# Substitutions in a minibinder for a bacterial nucleotidyl transferase domain

A phenylalanine on a target helix, ringed by the binder's aromatic side chains, marks this site. The target is a bacterial polymerase nucleotidyl transferase domain-containing protein. No binding was measured; every structure and outcome here is a computed prediction.

Target: MSIMSDMFKKAVLQKLQEHREALRQVYGVQSLILFGSVARSTANPTSNVDLFVTFAEPATFDQYMNLKFHLEDLLQCSVDLVTKGAVRPHIMPKIEREGVHAA

Starting 89-residue minibinder: MKKEKKKLFEEIKEIVENEDFNLESIQEIIELFREMGEKSSEFLFSYIKRFKEFLDARGIKIYSEKGIRDFRSFMRFVLPQYAKELENQ

Predicted starting complex, target first:
């Protein structure tokens, strides 16, 4: 586990937290949970940022894609944006154990 | 008929979550939706058209490494929508 991976995790969390109100108001985000290699501090420069999203209201396809690319612009890296309906049952406990609330 | 669609839908879910998701995975998903019928194919195609518009606006080619990863993410959003559609038929 490198110092660079820890710094990247902190930077991602800080950026998301700084923009929390805009994410809520403009994109309908109720919560974001960071998981995967970034959350575990094992990410490399080509790693995706894995985010589990809950929307205040069911999202349209356009809202989902707009949020995904907005997050990519904000974080300057690829984002895998996962909704509740897309998470297989055996993966949800992993998100709950590894996940870090970001917004 | 609905049993066959449900089996094909489960196969699509397996493909989406496969660790080796690639361009061939996309082709197989499209074919499986065609096997499910014209209405199912039209459902997927309407989302693919919109998805491609998002990629084009950002200069991402759908068959590129980035485009393939984004397609997988897109399918993860689309499949729950289709599951609702299938239940209402």
């Amino acid at each position: 586990m490198s110092i660079m991976s820890d710094m990247f995790k902190k930077a991602v969390l800080q950026k998301l937290q700084e923009h929390r109100e805009a994410l809520r108001q403009v994109y309908g985000v109720q919560s974001l949970i960071l998981f995967g290699s970034v959350a575990r501090s094992t990410a490399n420069p080509t790693s995706n940022v894995d985010l589990f999203v809950t929307f205040a209201e069911p999202a349209t396809f356009d809202q989902y894609m707009n949020l995904k690319f907005h997050l990519e612009d904000l974080l300057q890296c690829s984002v895998d944006l996962v909704t509740k309906g897309a998470v297989r049952p055996h993966i949800m406990p992993k998100i709950e154990r590894e996940g870090v609330h970001a917004a | 008929m609905k049993k066959e669609k449900k089996k094909l839908f489960e196969e699509i879910k397996e493909i989406v979550e496969n660790e080796d998701f690639n361009l061939e995975s996309i082709q197989e998903i499209i074919e499986l939706f065609r096997e499910m019928g014209e209405k199912s194919s039209e459902f997927l195609f309407s989302y693919i058209k919109r998805f491609k518009e998002f990629l084009d606006a950002r200069g991402i080619k759908i068959y590129s490494e980035k485009g393939i990863r984004d397609f997988r993410s897109f399918m993860r959003f689309v499949l729950p929508q289709y599951a609702k559609e299938l239940e209402n038929q």

That phenylalanine is target Phe61. Each design alters the current lead, initially the starting binder. Residues belong to the binder unless marked as the target's.

## Lysine in place of Glu17, proline in place of Phe51, valine in place of Leu55

Glu17, in helix 1, contacts target Arg88. In helix 3, Phe51 covers target Phe61 and Met65, and Leu55 grazes target Phe69. The predicted binding outlook is strongly negative. No reliable complex emerges; proline may break the helix, and lysine may repel the arginine.

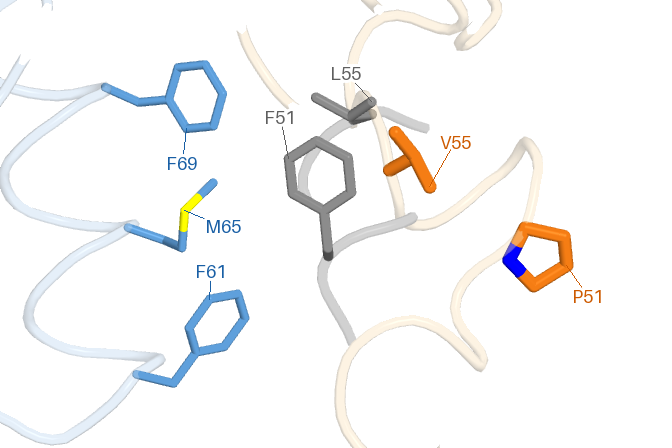
Proline and valine in place of Phe51 and Leu55, overlaid on the earlier pose (old side chains gray, new orange, target Phe61, Met65 and Phe69 blue). Each close-up shows one of several predicted models, with close polar atoms joined by dashes; the text follows the consensus of the predictions, so the two can differ.

## Glutamate in place of Lys66, asparagine in place of Arg76, methionine in place of Phe77

In helix 4, Lys66 pairs with target Glu72, Arg76 brushes target Ala86, and Phe77 rests on target Thr60, Phe61 and Tyr64. These substitutions sharply reduce predicted affinity. Methionine keeps those neighbors and asparagine meets the alanine, but Glu66 faces a like charge, a plausible penalty.

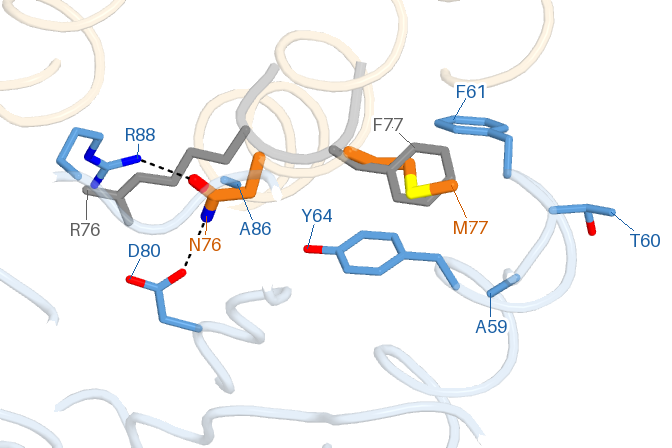
Methionine and asparagine in place of Phe77 and Arg76, near target Phe61, Tyr64 and Ala86.

## Leucine in place of Tyr47, glutamate in place of Arg58, threonine in place of Lys66

Tyr47 touches target Phe61, while Arg58 and Lys66 pair with target Asp73 and Glu72. Relative to the current lead, modelled binding deteriorates greatly. Placement becomes uncertain, perhaps because both positive partners of those acids are gone.

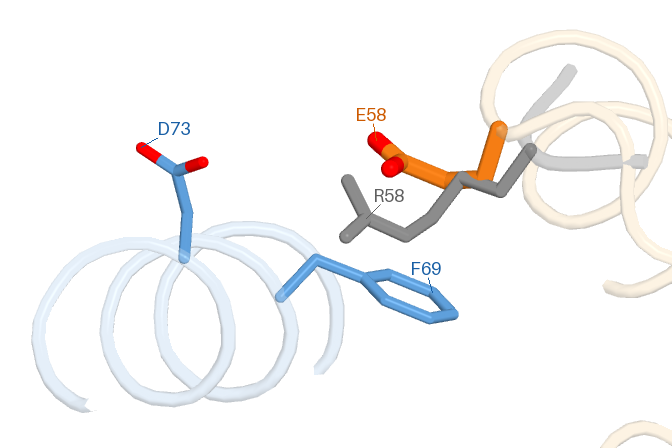
Glutamate in place of Arg58, near target Phe69 and Asp73.

## Phenylalanine in place of Glu14, glutamine in place of Glu17, tryptophan in place of Phe51

Glu14 skims target Arg88, Glu17 lies against it, and Phe51 spans target Phe61 and Met65. The binder is expected to bind less tightly. Positions 14 and 17 make no lasting contact, and tryptophan, possibly too bulky, misses the methionine.

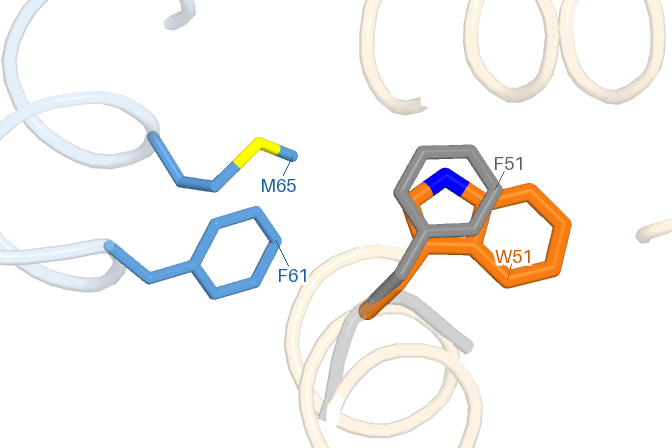
Tryptophan in place of Phe51, near target Phe61 and Met65.

## Lysine in place of Glu17, tyrosine in place of Phe54, methionine in place of Asp70

Glu17 meets target Arg88, and Asp70 pairs with target Lys68. Phe54, in helix 3, lies across target Phe61, Asp62, Met65, Asn66 and Phe69. The computed outlook is very poor, with no dependable pose. Lost charge pairing or a crowded tyrosine hydroxyl could be responsible.

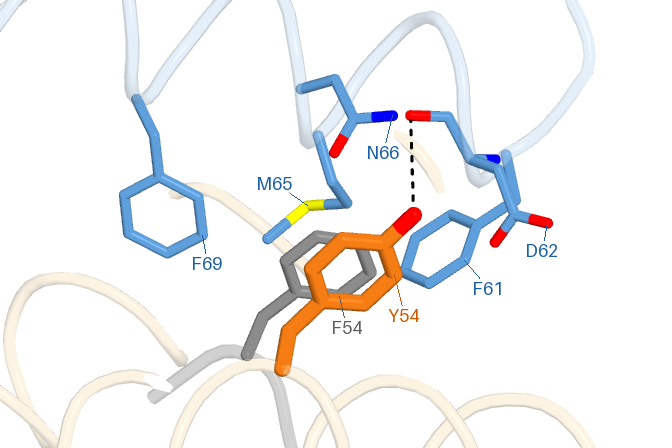
Tyrosine in place of Phe54, near target Phe61, Met65 and Phe69.

## Asparagine in place of Glu17, histidine in place of Arg69, leucine in place of Phe77

Glu17 touches target Arg88, Arg69 in helix 4 grazes target Asn48, and Phe77 covers target Thr60, Phe61 and Tyr64. Predicted affinity falls steeply. Asn17 keeps its contact and histidine hydrogen-bonds to target Asn48, but leucine loses the threonine, suggesting an underfilled site.

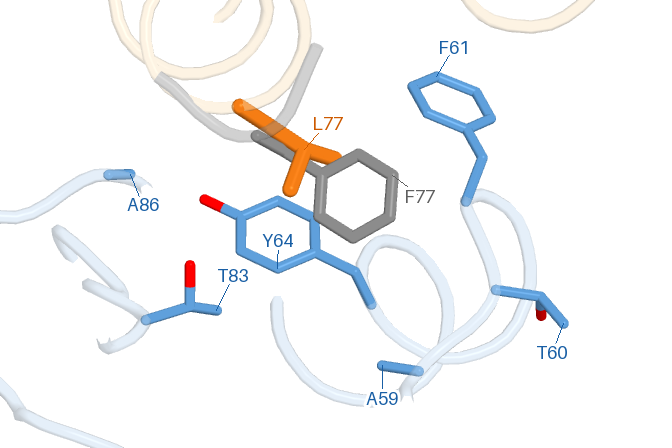
Leucine in place of Phe77, near target Thr60, Phe61 and Tyr64.

## Serine in place of Glu17, tryptophan in place of Phe51, isoleucine in place of Arg76

Glu17 contacts target Arg88, Phe51 target Phe61 and Met65, and Arg76, faintly, target Ala86. Modelled binding deteriorates. Serine and isoleucine only skim the surface, and tryptophan again misses the methionine, so it probably fits poorly.

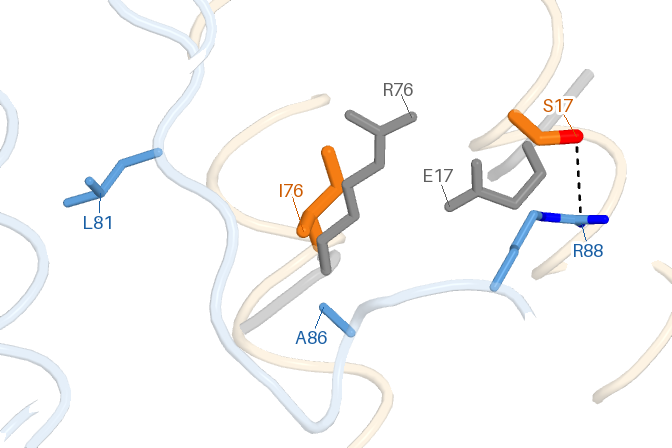
Isoleucine and serine in place of Arg76 and Glu17, near target Leu81, Ala86 and Arg88.

## Glutamate in place of Lys13, aspartate in place of Glu17, asparagine in place of Arg76

Lys13 has a backbone hydrogen bond with target Arg88, which Glu17 also touches; Arg76 brushes target Ala86. The binder is expected to bind more tightly, and this becomes the current lead. Target Arg88 now contacts Glu13, pairs with Asp17 and hydrogen-bonds to Asn76. Removing two nearby positive charges probably suits it, though no substitution is isolated.

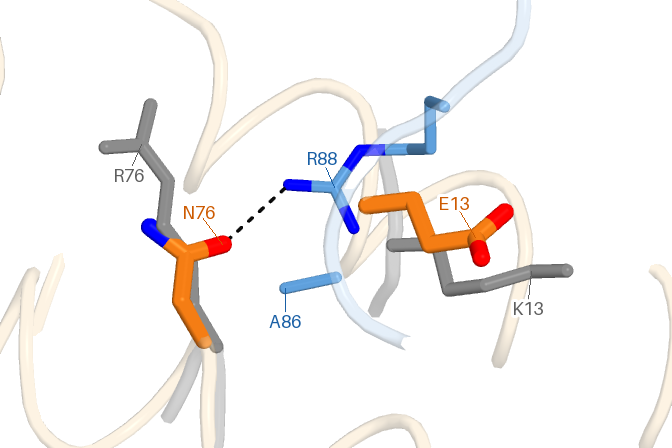
Asparagine and glutamate in place of Arg76 and Lys13, near target Ala86 and Arg88.

## Glutamate in place of Asp17, glutamate in place of Lys39, leucine in place of Phe54

Asp17 pairs with target Arg88, Lys39 has no steady contact, and Phe54 stretches from target Phe61 to Phe69. The predicted outlook is negative. Glu17 preserves the salt bridge, but leucine reaches only target Phe61 and Met65, making lost coverage the likelier cause.

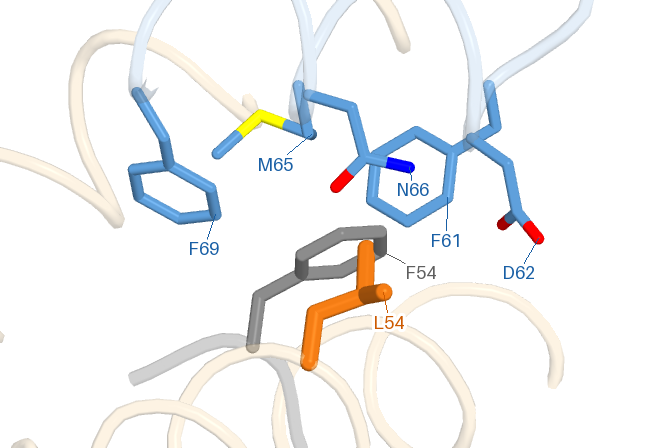
Leucine in place of Phe54, near target Phe61, Met65 and Phe69.

## Glutamate in place of Arg50, aspartate in place of Phe54, histidine in place of Asp70

Arg50, in helix 3, pairs with target Asp62, which Phe54 also touches; Asp70 pairs with target Lys68. These substitutions greatly reduce computed affinity, leaving no trustworthy pose. Two new acids would likely repel the target aspartate, one of them also facing a hydrophobic patch.

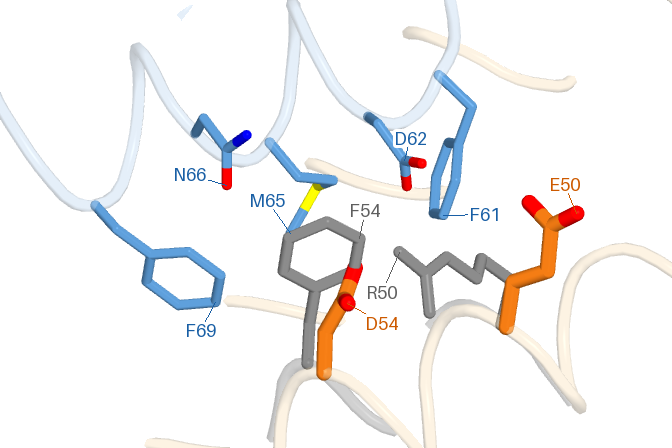
Aspartate and glutamate in place of Phe54 and Arg50, near target Phe61, Asp62 and Met65.

## Lysine in place of Arg50, glutamate in place of Phe51, isoleucine in place of Phe77

All three original residues touch target Phe61, and Arg50 also pairs with target Asp62. Modelled binding deteriorates badly. Lysine keeps both interactions, but glutamate hardly reaches target Phe61 and Met65, and isoleucine loses target Thr60. Removing two rings probably weakens the hydrophobic core.

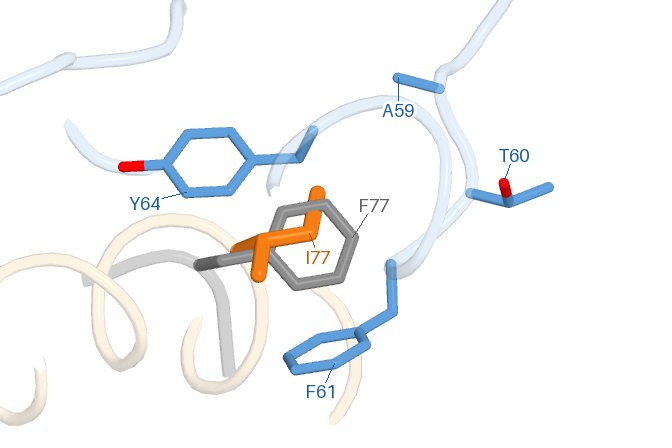
Isoleucine in place of Phe77, near target Thr60, Phe61 and Tyr64.

## Tryptophan in place of Glu13, tyrosine in place of Asp17, asparagine in place of Arg69

Glu13 and Asp17 engage target Arg88; Arg69 now bonds with target Asn48 and Asp80. The binder is expected to bind about as tightly, and the current lead stays. Both rings lie against target Arg88, Glu10 takes over its salt bridge, and Asn69 still hydrogen-bonds to target Asn48. These contacts may offset those lost.

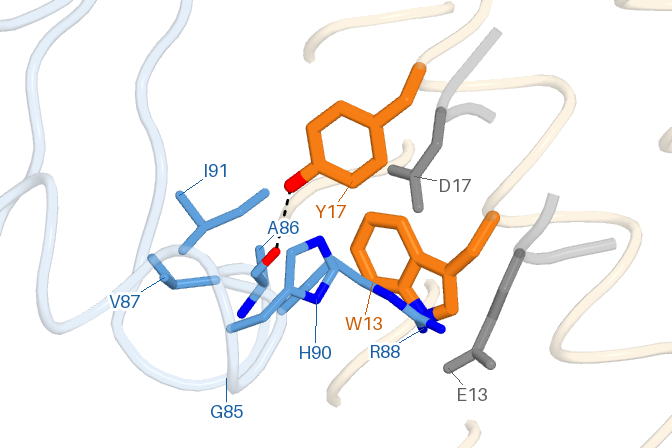
Tyrosine and tryptophan in place of Asp17 and Glu13, near target Ala86, Arg88 and His90.

## Valine in place of Phe54, glutamine in place of Lys66, leucine in place of Arg69

Phe54 covers the central target helix, while Lys66 and Arg69 pair with target Glu72 and Asp80. The predicted outlook is strongly negative. Valine touches only target Phe69 and both salt bridges vanish, so lost packing and charge pairing may both contribute.

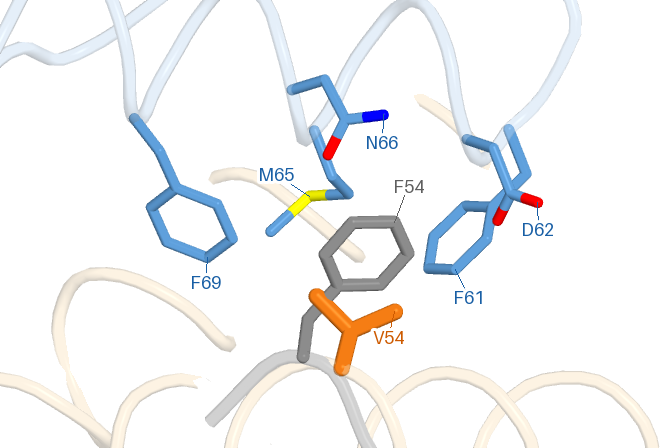
Valine in place of Phe54, near target Phe61, Met65 and Phe69.

## Alanine in place of Asp17, tyrosine in place of Arg50, tyrosine in place of Phe77

Asp17 and Arg50 pair with target Arg88 and Asp62; Phe77 rests on target Thr60, Phe61 and Tyr64. Predicted affinity drops sharply. Both salt bridges go, although Tyr50 hydrogen-bonds to target Asp62 and Tyr77 to the backbone of target Ala59 and Phe61. Phe51 slips off target Phe61, hinting at disturbed packing.

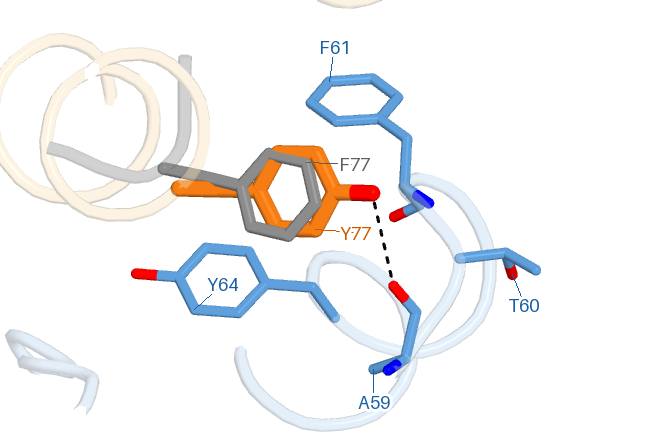
Tyrosine in place of Phe77, near target Ala59, Phe61 and Tyr64.

## Asparagine in place of Asp20, leucine in place of Phe33, alanine in place of Phe74

Asp20, in a loop, and Phe33, in helix 2, make no steady target contact; Phe74, in helix 4, touches target Phe61. Modelled binding improves, making this the current lead. Alanine keeps that contact, Val78 joins it, and Phe77 reaches target Thr83. Less bulk may let the helix settle, though the other substitutions could contribute.

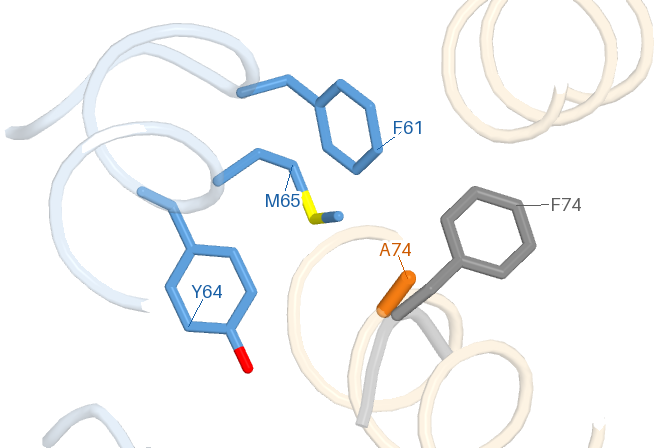
Alanine in place of Phe74, near target Phe61, Tyr64 and Met65.

## Aspartate in place of Asn18, threonine in place of Ser41, serine in place of Arg50

Asn18 and Ser41 lack steady target contacts; Arg50 touches target Phe61 and pairs with target Asp62. The binder is expected to bind less tightly. Serine trades the salt bridge for a hydrogen bond, and Phe54 loses target Phe61; either could explain the decline.

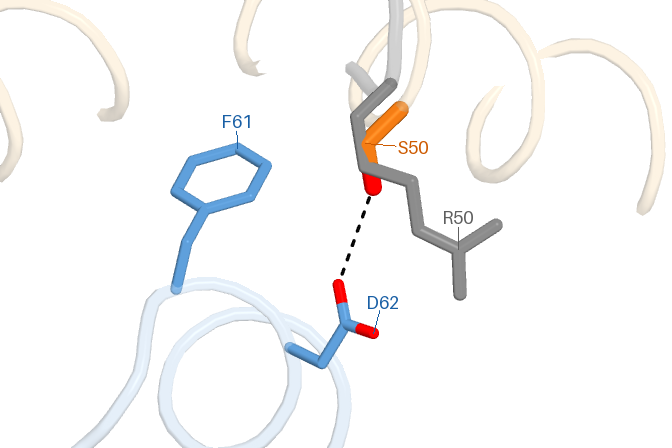
Serine in place of Arg50, near target Phe61 and Asp62.

## What this target asks of a binder

The best design carries Glu13, Asp17, Asn20, Leu33, Ala74 and Asn76. Its modelled interface is confident, and it is predicted to outperform the starting binder.

Final sequence: MKKEKKKLFEEIEEIVDNENFNLESIQEIIELLREMGEKSSEFLFSYIKRFKEFLDARGIKIYSEKGIRDFRSAMNFVLPQYAKELENQ

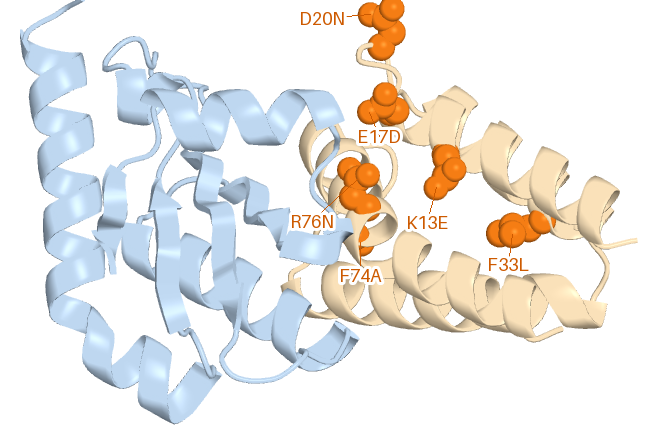
The final complex, target pale blue and binder pale orange, with side chains differing from the start as orange spheres.

The predictions favor phenylalanines at 51, 54 and 77 over target Phe61, Tyr64, Met65 and Phe69, supported by Tyr47, Ile60 and Val78, with small alanine accepted at 74. Every design replacing one of those three phenylalanines fares worse, though always alongside other substitutions.

Around this core, they favor complementary charges: Arg50, Arg58 and Lys66 facing target Asp62, Asp73 and Glu72, and Asp70 facing target Lys68. Near target Arg88, acids at 13 and 17 suit the site, and aromatic rings appear tolerable. The predictions argue against proline in helix 3, acids in the hydrophobic core, and like charges facing across the interface.